# Reading a nanobody interface on ThiamineS

The target is the ThiamineS protein from Methanothrix: MISVSVRIFAGVESERQLVLPEGTSYYEILDLLGINPETVAITRDGVPVPFNDLVLPGEIEIIRVVSAG

The starting nanobody, numbered sequentially along its chain: QVQLVESGGGLVQAGDSLRLSCAASGRIASNAAVAWFRQAPGKEREFVAAIHWRYGIEYYADSVRGRFTISKDNAKNTVNLRMNSLKSEDTAIYYCAAEKEQRGPFGDDIGKYDYWGQGTQVTVSS

The predicted pose of the binder on its target:
């Protein structure tokens, strides 16, 4: 099991501490939080991560992305 | 339709450990959360811990983080709560609850949970 602190920046800032099985992907975190993956980016230590990567312990940020349009 | 039955409650001393079990009759949806809530006398029912049925992702109330561990066994259709370092403020009726299907974000909102057990009493004496 690994611990992840998830900070969400979607108008109202929130934080959630989750405990995950090893092998959990970032996609699964978005799914359980009800977040459309097309609307956000995930960063870890300020560096974007692909959603199908396996989650590492620590803190991540989920940030709403604004499309130019 | 799911029926939930809690077991494992009892009288223990502060500092002791206790393990609660929740047996489900019927199929729990793969996207559903299963959670423990508790209600002390004269207080509202409060969230304790939740586990996602498919992903096994766990979420804890701040007051129990590090002391309680939620776990599941999909083959036995059960959810357990291991409670370590029990304190008198942990005295409550503990309820197992499950979503019919995921409604909104995984978390502690009591209104998401459709199925409820009868509860099991945990009493922690000093």
């Amino acid at each position: 099991m690994i611990s992840v602190s998830v900070r969400i920046f979607a108008g109202v800032e929130s934080e959630r501490q989750l405990v995950l099985p090893e092998g959990t992907s970032y996609y699964e975190i978005l799914d359980l939080l009800g977040i459309n993956p097309e609307t956000v980016a995930i960063t870890r230590d300020g560096v974007p991560v692909p959603f199908n990567d396996l989650v590492l312990p620590g803190e991540i940020e989920i940030i709403r992305v604004v499309s130019a349009g | 339709q799911v029926q939930l039955v809690e077991s494992g409650g009892g009288l223990v001393q502060a500092g002791d450990s206790l393990r609660l079990s929740c047996a489900a009759s019927g199929r729990i949806a793969s996207n559903a959360a299963v959670a423990w809530f508790r209600q002390a006398p004269g207080k509202e029912r409060e969230f304790v811990a939740a586990i996602h049925w498919r992903y096994g992702i766990e979420y804890y109330a701040d007051s129990v983080r590090g002391r309680f561990t939620i776990s599941k066994d999909n083959a036995k259709n059960t959810v357990n709560l291991r409670m370590n370092s029990l304190k008198s403020e942990d005295t409550a009726i503990y309820y197992c609850a499950a979503e019919k299907e995921q409604r909104g974000p995984f978390g502690d909102d009591i209104g998401k949970y459709d199925y409820w057990g009868q509860g099991t009493q945990v009493t922690v004496s000093s």

All structures and effects on binding here come from prediction, so treat them as informed guesses rather than measurements.

## CDR2 against the target's helix and strand

Q: In the binder's CDR2, H52 only grazes the target's L32, while Y55 rests against the helix residues E28 and D31 and hydrogen-bonds to D31. What does H52A/Y55R do?

A: The candidate is computed to be unfavorable. A52 still grazes L32, and R55 forms a salt bridge with E28 but leaves D31. Arginine looks natural beside two acids, yet an exposed salt bridge may not repay the loss of tyrosine's contacts. H52A could also contribute.

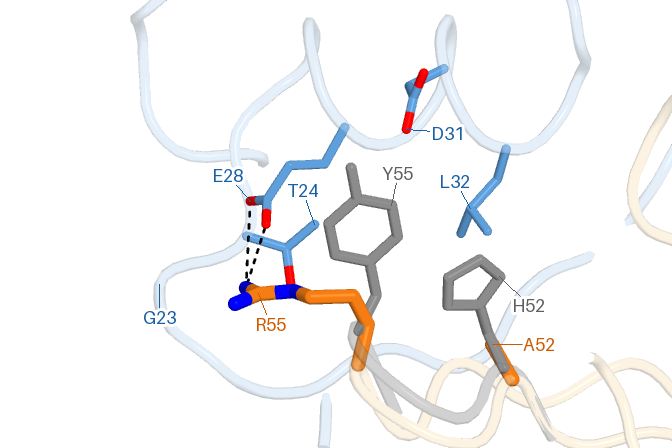
H52A/Y55R near the target's E28, D31 and L32, with old side chains in gray, new ones in orange and target residues in blue. Throughout, dashed lines are the polar contacts of just the one model drawn; a bond that most other predictions lack is treated as absent in the text.

Q: Binder I57 nestles among the target's L18, L20 and L32. Its neighbor E58 touches the target's M1 and V19, making a backbone-to-backbone hydrogen bond with V19. How does I57W/E58V fare?

A: It is computed to be strongly unfavorable, with no reliable placement on the target. Tryptophan may be too bulky for this leucine patch, though valine's part cannot be separated out.

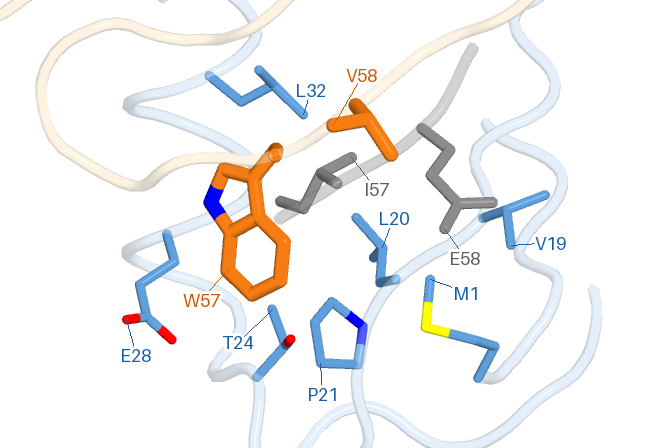
I57W/E58V with the target's M1, V19, L20 and L32.

Q: What about smaller, polar side chains at the same leucine patch and strand contact, with I57S/E58D?

A: This too is computed to be very unfavorable, and the binding mode becomes uncertain. Serine offers the leucines little nonpolar surface, and aspartate tends to be a poor fit for strand-like backbone. Either could matter.

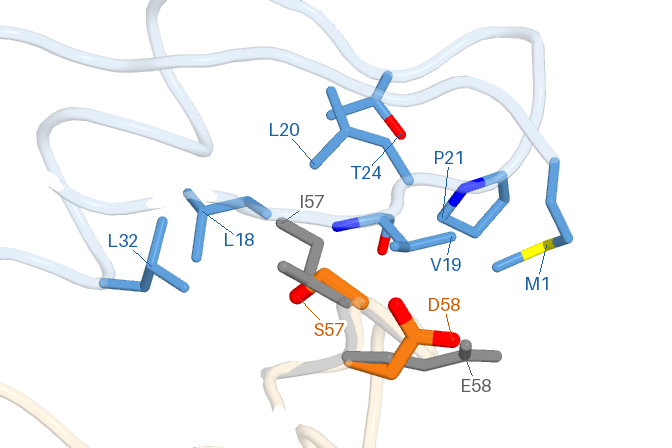
I57S/E58D laid onto the earlier design's pose, near the target's L18, V19, L20 and L32.

## CDR3 between the target's R16 and L32

Q: Binder G56 brushes the target's M1, V19 and P21. In CDR3, F106 lies against the target's L18 and L32, while its backbone hydrogen-bonds to R16 and to the backbone of L32. What happens with G56D/F106M?

A: The pair is computed to be unfavorable. D56 reaches P21, and M106 keeps the hydrogen bonds and the L32 contact but lets go of L18. Flexible methionine may fill the site less well than a ring, or the loop may prefer glycine at 56.

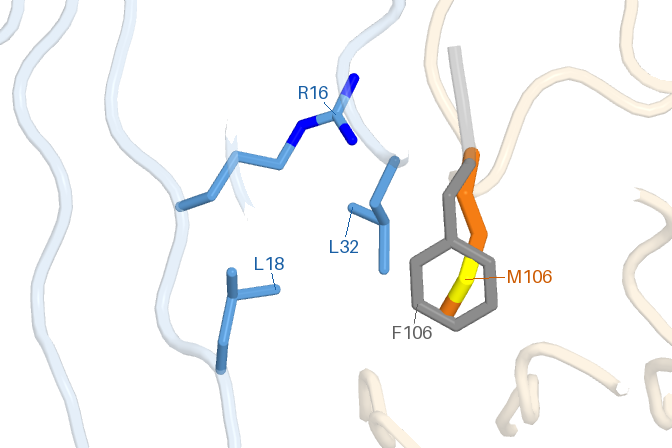
F106M beside the target's R16, L18 and L32.

Q: Binder Y59 leans on the target's R16 and L18, and binder P105 sits against the target's L33. What comes of Y59S/P105L?

A: The change is computed to be strongly unfavorable, leaving no dependable model of the complex. Serine gives up most of tyrosine's surface, and removing proline may loosen CDR3 right beside the hydrogen bonds at 106.

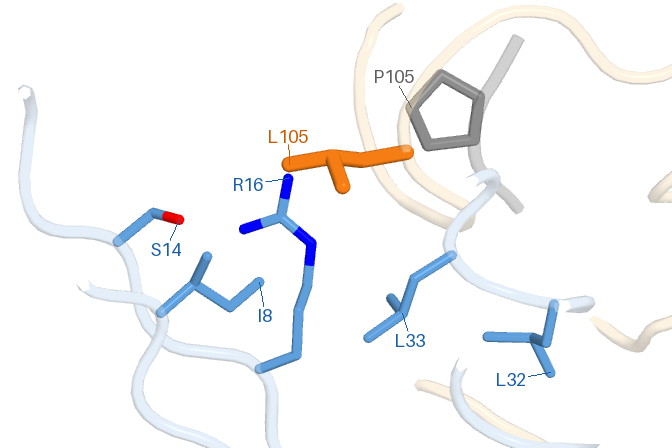
P105L near the target's R16, L32 and L33.

Q: Binder F106 spans the target's R16, L18 and L32, and G107 next door just skims R16. How does F106K/G107L turn out?

A: Computed to be highly unfavorable, this candidate has no convincing docked position. Lysine would put a positive charge near both the leucines and R16, and leucine may restrict a turn that relies on glycine's flexibility.

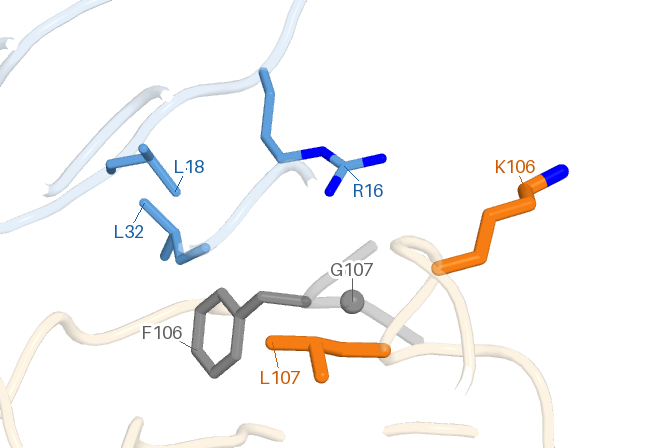
F106K/G107L laid onto the earlier design's pose, with the target's R16, L18 and L32.

## Around the target's leucine patch

Q: Binder Y55 holds the target's E28 and D31, while F106 covers L18 and L32. What if two earlier substitutions are combined as Y55R/F106M?

A: Together they are computed to be very unfavorable, and the pose is no longer trustworthy. Each appeared before in a candidate that stayed docked, so losing both aromatic rings at once may be more than the interface can absorb.

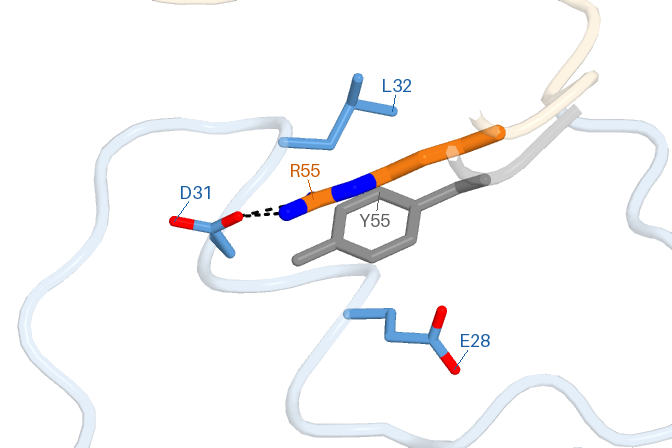
Y55R near the target's E28, D31 and L32.

Q: Binder E58 lies against the target's M1 and V19, and Y59 against R16 and L18. What is the effect of E58M/Y59D?

A: This candidate is computed to be favorable and becomes the best design so far. M58 keeps the same partners and the backbone bond to V19, while D59 forms a salt bridge with R16 and still touches L18. Elsewhere, binder H52 settles against target L32, binder I57 reaches target T24, and binder R65 hydrogen-bonds to the backbone of target Q17, although F106 loses L18.

Both substitutions make chemical sense: one takes a charge away from nonpolar neighbors, and the other places a charge opposite an arginine. They arrive together, so neither gets sole credit, and both are carried forward.

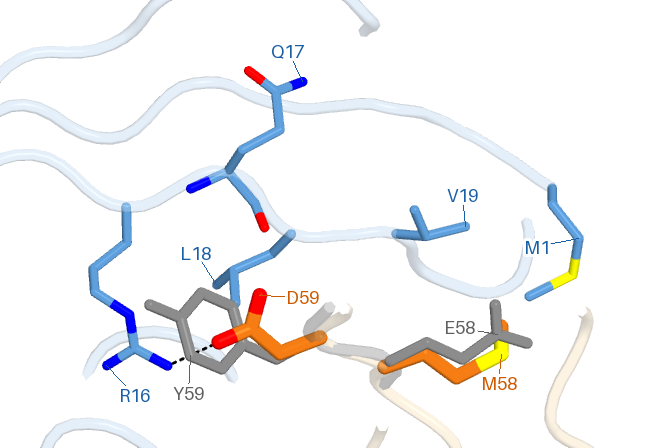
E58M/Y59D along the target's M1, R16, L18 and V19.

Q: Binder I57 now touches the target's L18, L20, T24 and L32, and F106 bonds to R16 and L32 while resting on the latter. How does I57L/F106W compare?

A: Against the best design so far, it is computed to be strongly unfavorable and cannot be placed with confidence. Both substitutions stay hydrophobic, which points to shape: leucine branches farther from the backbone than isoleucine, and tryptophan needs more room than phenylalanine.

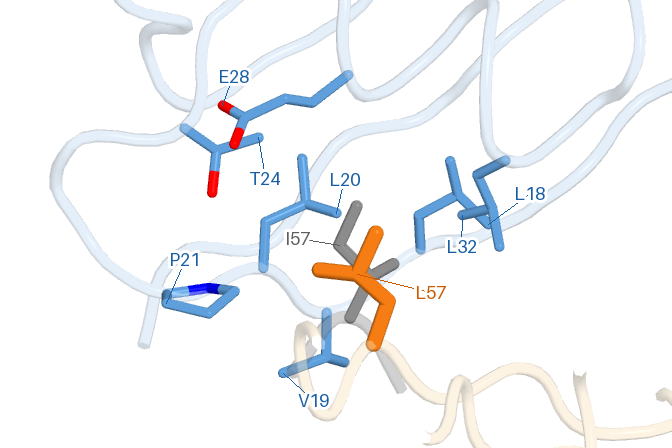
I57L among the target's L18, L20, T24 and L32.

Q: Binder I57 and F106 both contact the target's L32. What if each gains a polar group, through I57Q/F106Y?

A: The result is computed to be very unfavorable, again without a reliable pose. Glutamine's amide would find few hydrogen-bond partners among leucine side chains, and tyrosine's hydroxyl may add to the cost.

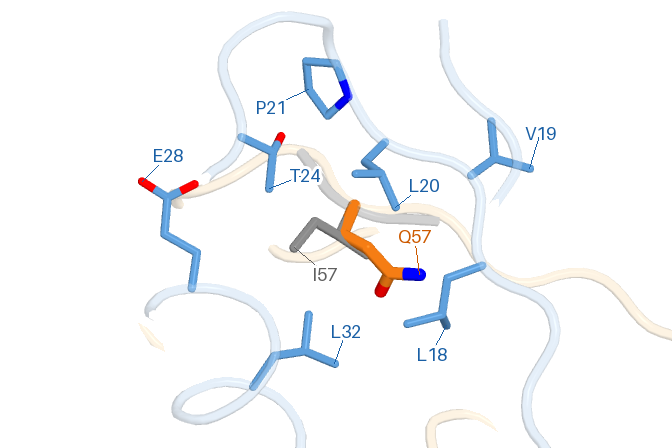
I57Q laid onto the earlier design's pose, near the target's L18, L20 and L32.

Q: Binder D59 pairs with the target's R16 and touches L18, while F106 links R16 and L32. Where does D59Y/F106W lead?

A: It is computed to be markedly unfavorable. Y59 touches R16 and L18 without a salt bridge, and W106 keeps phenylalanine's contacts, but binder P105 comes away from target L33. The missing charge pair and a CDR3 nudged by the larger ring are both plausible causes.

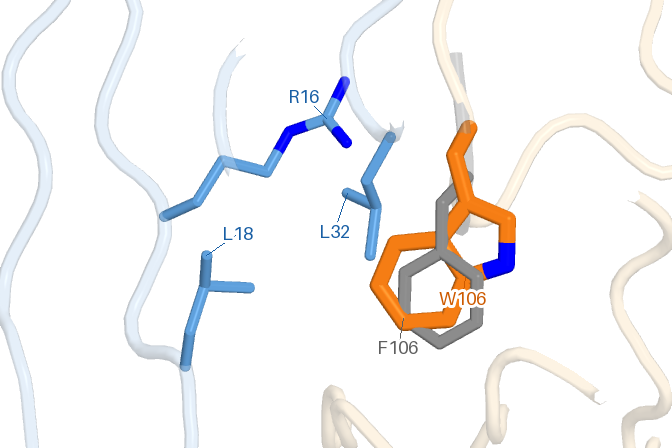
F106W beside the target's R16, L18 and L32.

## The end of the target's helix

Q: Binder Y55 engages the target's E28 and D31, and Q102 hydrogen-bonds to the backbone of D31 and L32. What does Y55L/Q102K bring?

A: These substitutions are computed to be strongly unfavorable. L55 touches only E28, and K102 keeps the bond to D31 but merely rests against L32. Binder I57 also loses target T24, and binder Y60 loses target V19. Leucine cannot replace tyrosine's hydrogen bond, and the more distant losses suggest that CDR2 shifts.

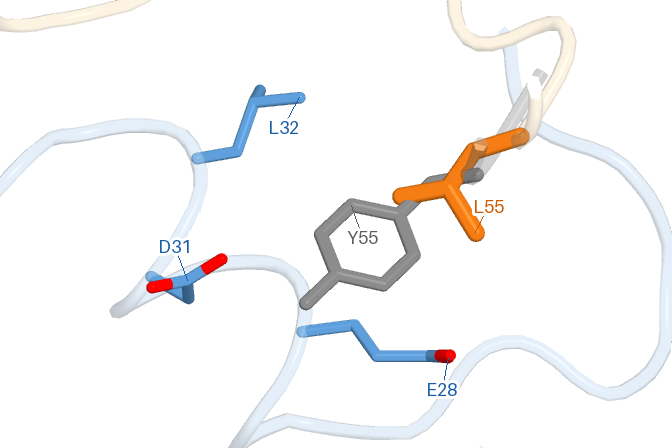
Y55L with the target's E28, D31 and L32.

Q: Binder F106 is fastened to the target's R16 and L32, with G107 only skimming R16. What if the ring moves along one position, as in F106L/G107Y?

A: The move is computed to be highly unfavorable. L106 loses its hydrogen bonds and only brushes R16, while Y107 takes over contact with L32 and the backbone of binder P105 bonds to R16. The loop appears to rearrange, giving up its backbone link to the target's helix.

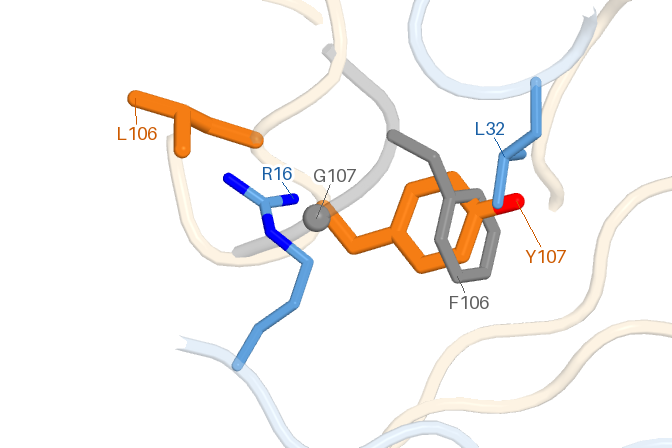
F106L/G107Y near the target's R16 and L32, with the old binder laid onto the new pose.

## Along CDR2 and across to R16

Q: Binder Y55 contacts the target's E28 and hydrogen-bonds to D31, and G107 lies at the fringe of R16. How about Y55L/G107H?

A: This pairing is computed to be very unfavorable. L55 again keeps only E28, H107 gains no real hold on R16, and binder I57 slips from target T24. Both candidates containing Y55L lose D31, which suggests that this contact matters, though neither tests it alone.

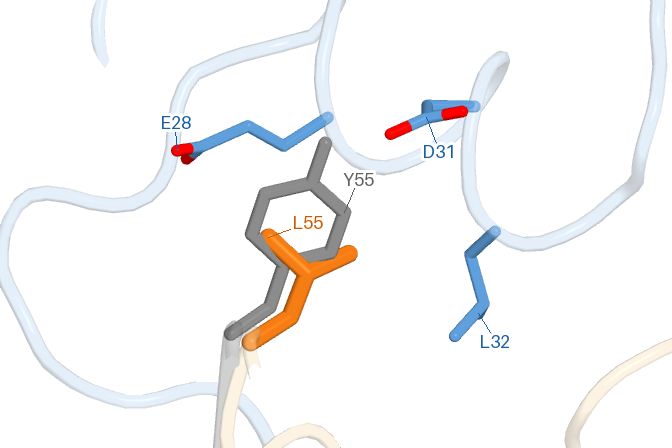
Y55L next to the target's E28, D31 and L32.

Q: Binder I57 sits among the target's L18, L20, T24 and L32, and M58 lies against M1 and V19. What follows from I57V/M58L?

A: The candidate is computed to be favorable, and both substitutions carry forward as the best design so far. V57 gives up T24 but keeps the leucines, while L58 preserves methionine's contacts, including the backbone bond. Binder Y55 now reaches target L32 as H52 withdraws from it, and F106 regains target L18.

Valine branches next to the backbone, as isoleucine does, and its smaller size may let the aromatic rings close in. Leucine keeps 58 nonpolar with less flexibility than methionine. Their individual contributions are unknown.

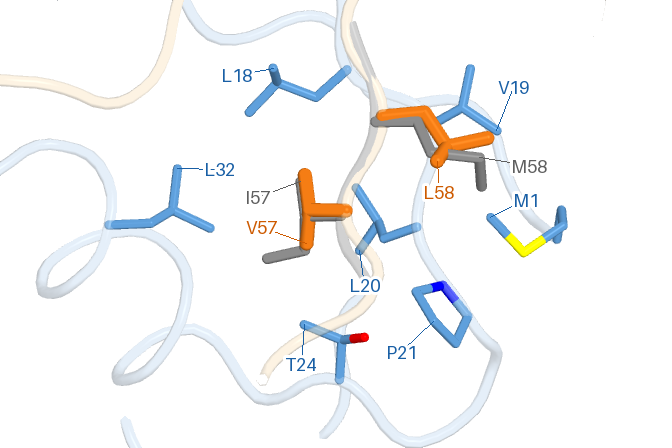
I57V/M58L with the target's M1, L18, V19, L20 and L32.

Q: Binder Y55 now covers the target's E28, D31 and L32, and V57 sits on L18, L20 and L32. What do the charges of Y55E/V57K do?

A: They are computed to be strongly unfavorable, and no credible pose emerges. Glutamate would face two acidic residues, while lysine would bring a charge into the leucine patch.

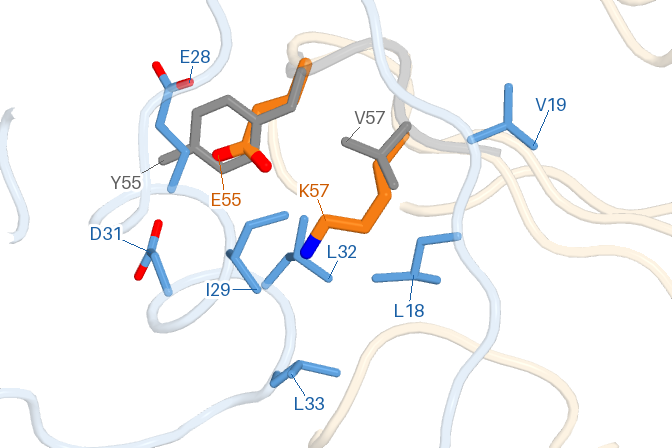
Y55E/V57K laid onto the earlier design's pose, near the target's L18, E28, D31 and L32.

Q: With binder Y55 on the target's helix and L58 against M1 and V19, what is the outcome of Y55S/L58Y?

A: Here the change is computed to be very unfavorable, with the binder's position left uncertain. Serine is probably too short to span E28, D31 and L32, and tyrosine may crowd the strand edge.

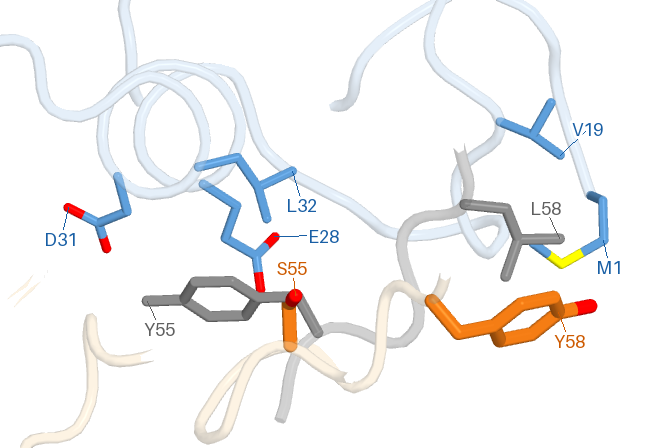
Y55S/L58Y with the target's M1, V19, E28, D31 and L32.

Q: Binder G56 lightly touches the target's M1, V19 and P21, and F106 contacts L18 and L32 while bonding to R16 and L32. How does G56N/F106Y perform?

A: It is computed to be unfavorable. N56 meets P21, and Y106 keeps the hydrogen bonds and L32 but loses L18. The hydroxyl may suit the leucines poorly, or the loop may miss its glycine. Since the complex holds together here, glutamine looks the likelier reason that I57Q/F106Y lost its pose, although the backgrounds differ.

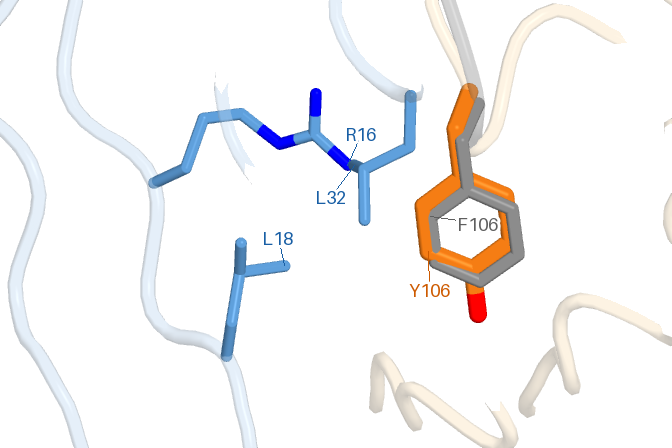
F106Y beside the target's R16, L18 and L32.

Q: Binder G56 passes close to the target's P21, and D59 touches L18 and forms a salt bridge with R16. What does G56Y/D59Y give?

A: The two tyrosines are computed to be unfavorable. Y56 rests on P21, and Y59 spreads over R16, Q17 and L18, but the salt bridge is gone. The added surface apparently does not make up for losing the charge pair, the glycine, or both.

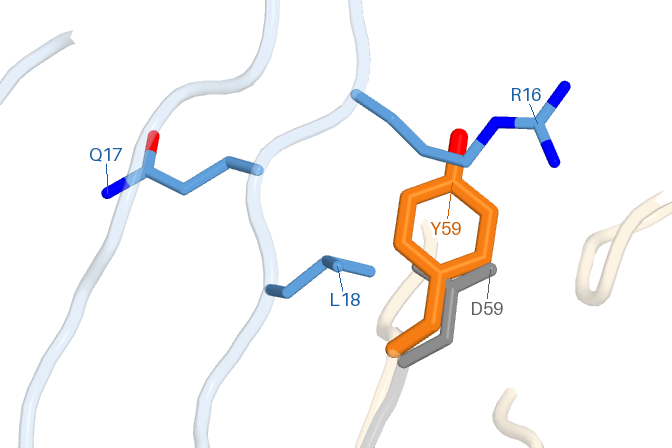
D59Y along the target's R16, Q17 and L18.

## What this target wants from a binder

The best design overall carries I57V/E58L/Y59D. It is computed to be far more favorable than the start, with a confidently predicted interface.

Its sequence is: QVQLVESGGGLVQAGDSLRLSCAASGRIASNAAVAWFRQAPGKEREFVAAIHWRYGVLDYADSVRGRFTISKDNAKNTVNLRMNSLKSEDTAIYYCAAEKEQRGPFGDDIGKYDYWGQGTQVTVSS

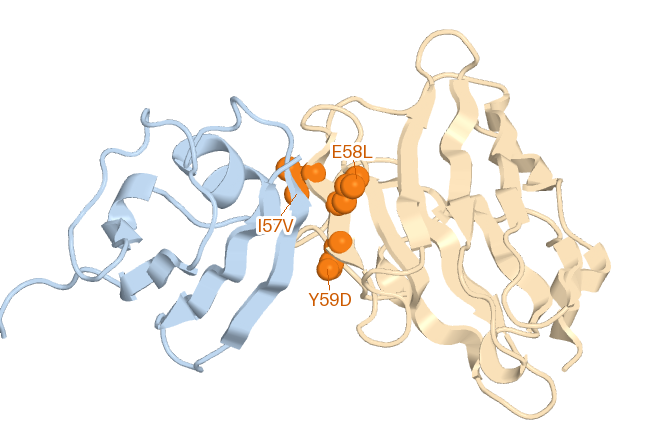
The final complex, with the target in pale blue, the binder in pale orange and side chains that differ from the start as orange spheres.

The predictions favor a CDR2 that follows the target's surface closely. That means tyrosine at 55 to cover E28 and L32 and hydrogen-bond to D31, and a compact, beta-branched hydrophobic residue at 57 for L18, L20 and L32. Position 58 does best with leucine or methionine beside M1 and V19, keeping its backbone bond to V19, and 59 with aspartate opposite R16. From the framework, binder Y60 and R65 add contacts to target V19 and Q17, respectively.

In CDR3, the predictions favor keeping P105 against the target's L33 and F106 against L18 and L32, with the backbone of 106 bonded to R16 and L32.

They argue against polar, charged or differently shaped side chains at 57, against replacing the rings at 55 and 106, and against filling in the glycines at 56 and 107. Every candidate changes two positions, so these preferences are inferred from pairs. Together they suggest that modest adjustments of shape and charge suit this target better than added bulk.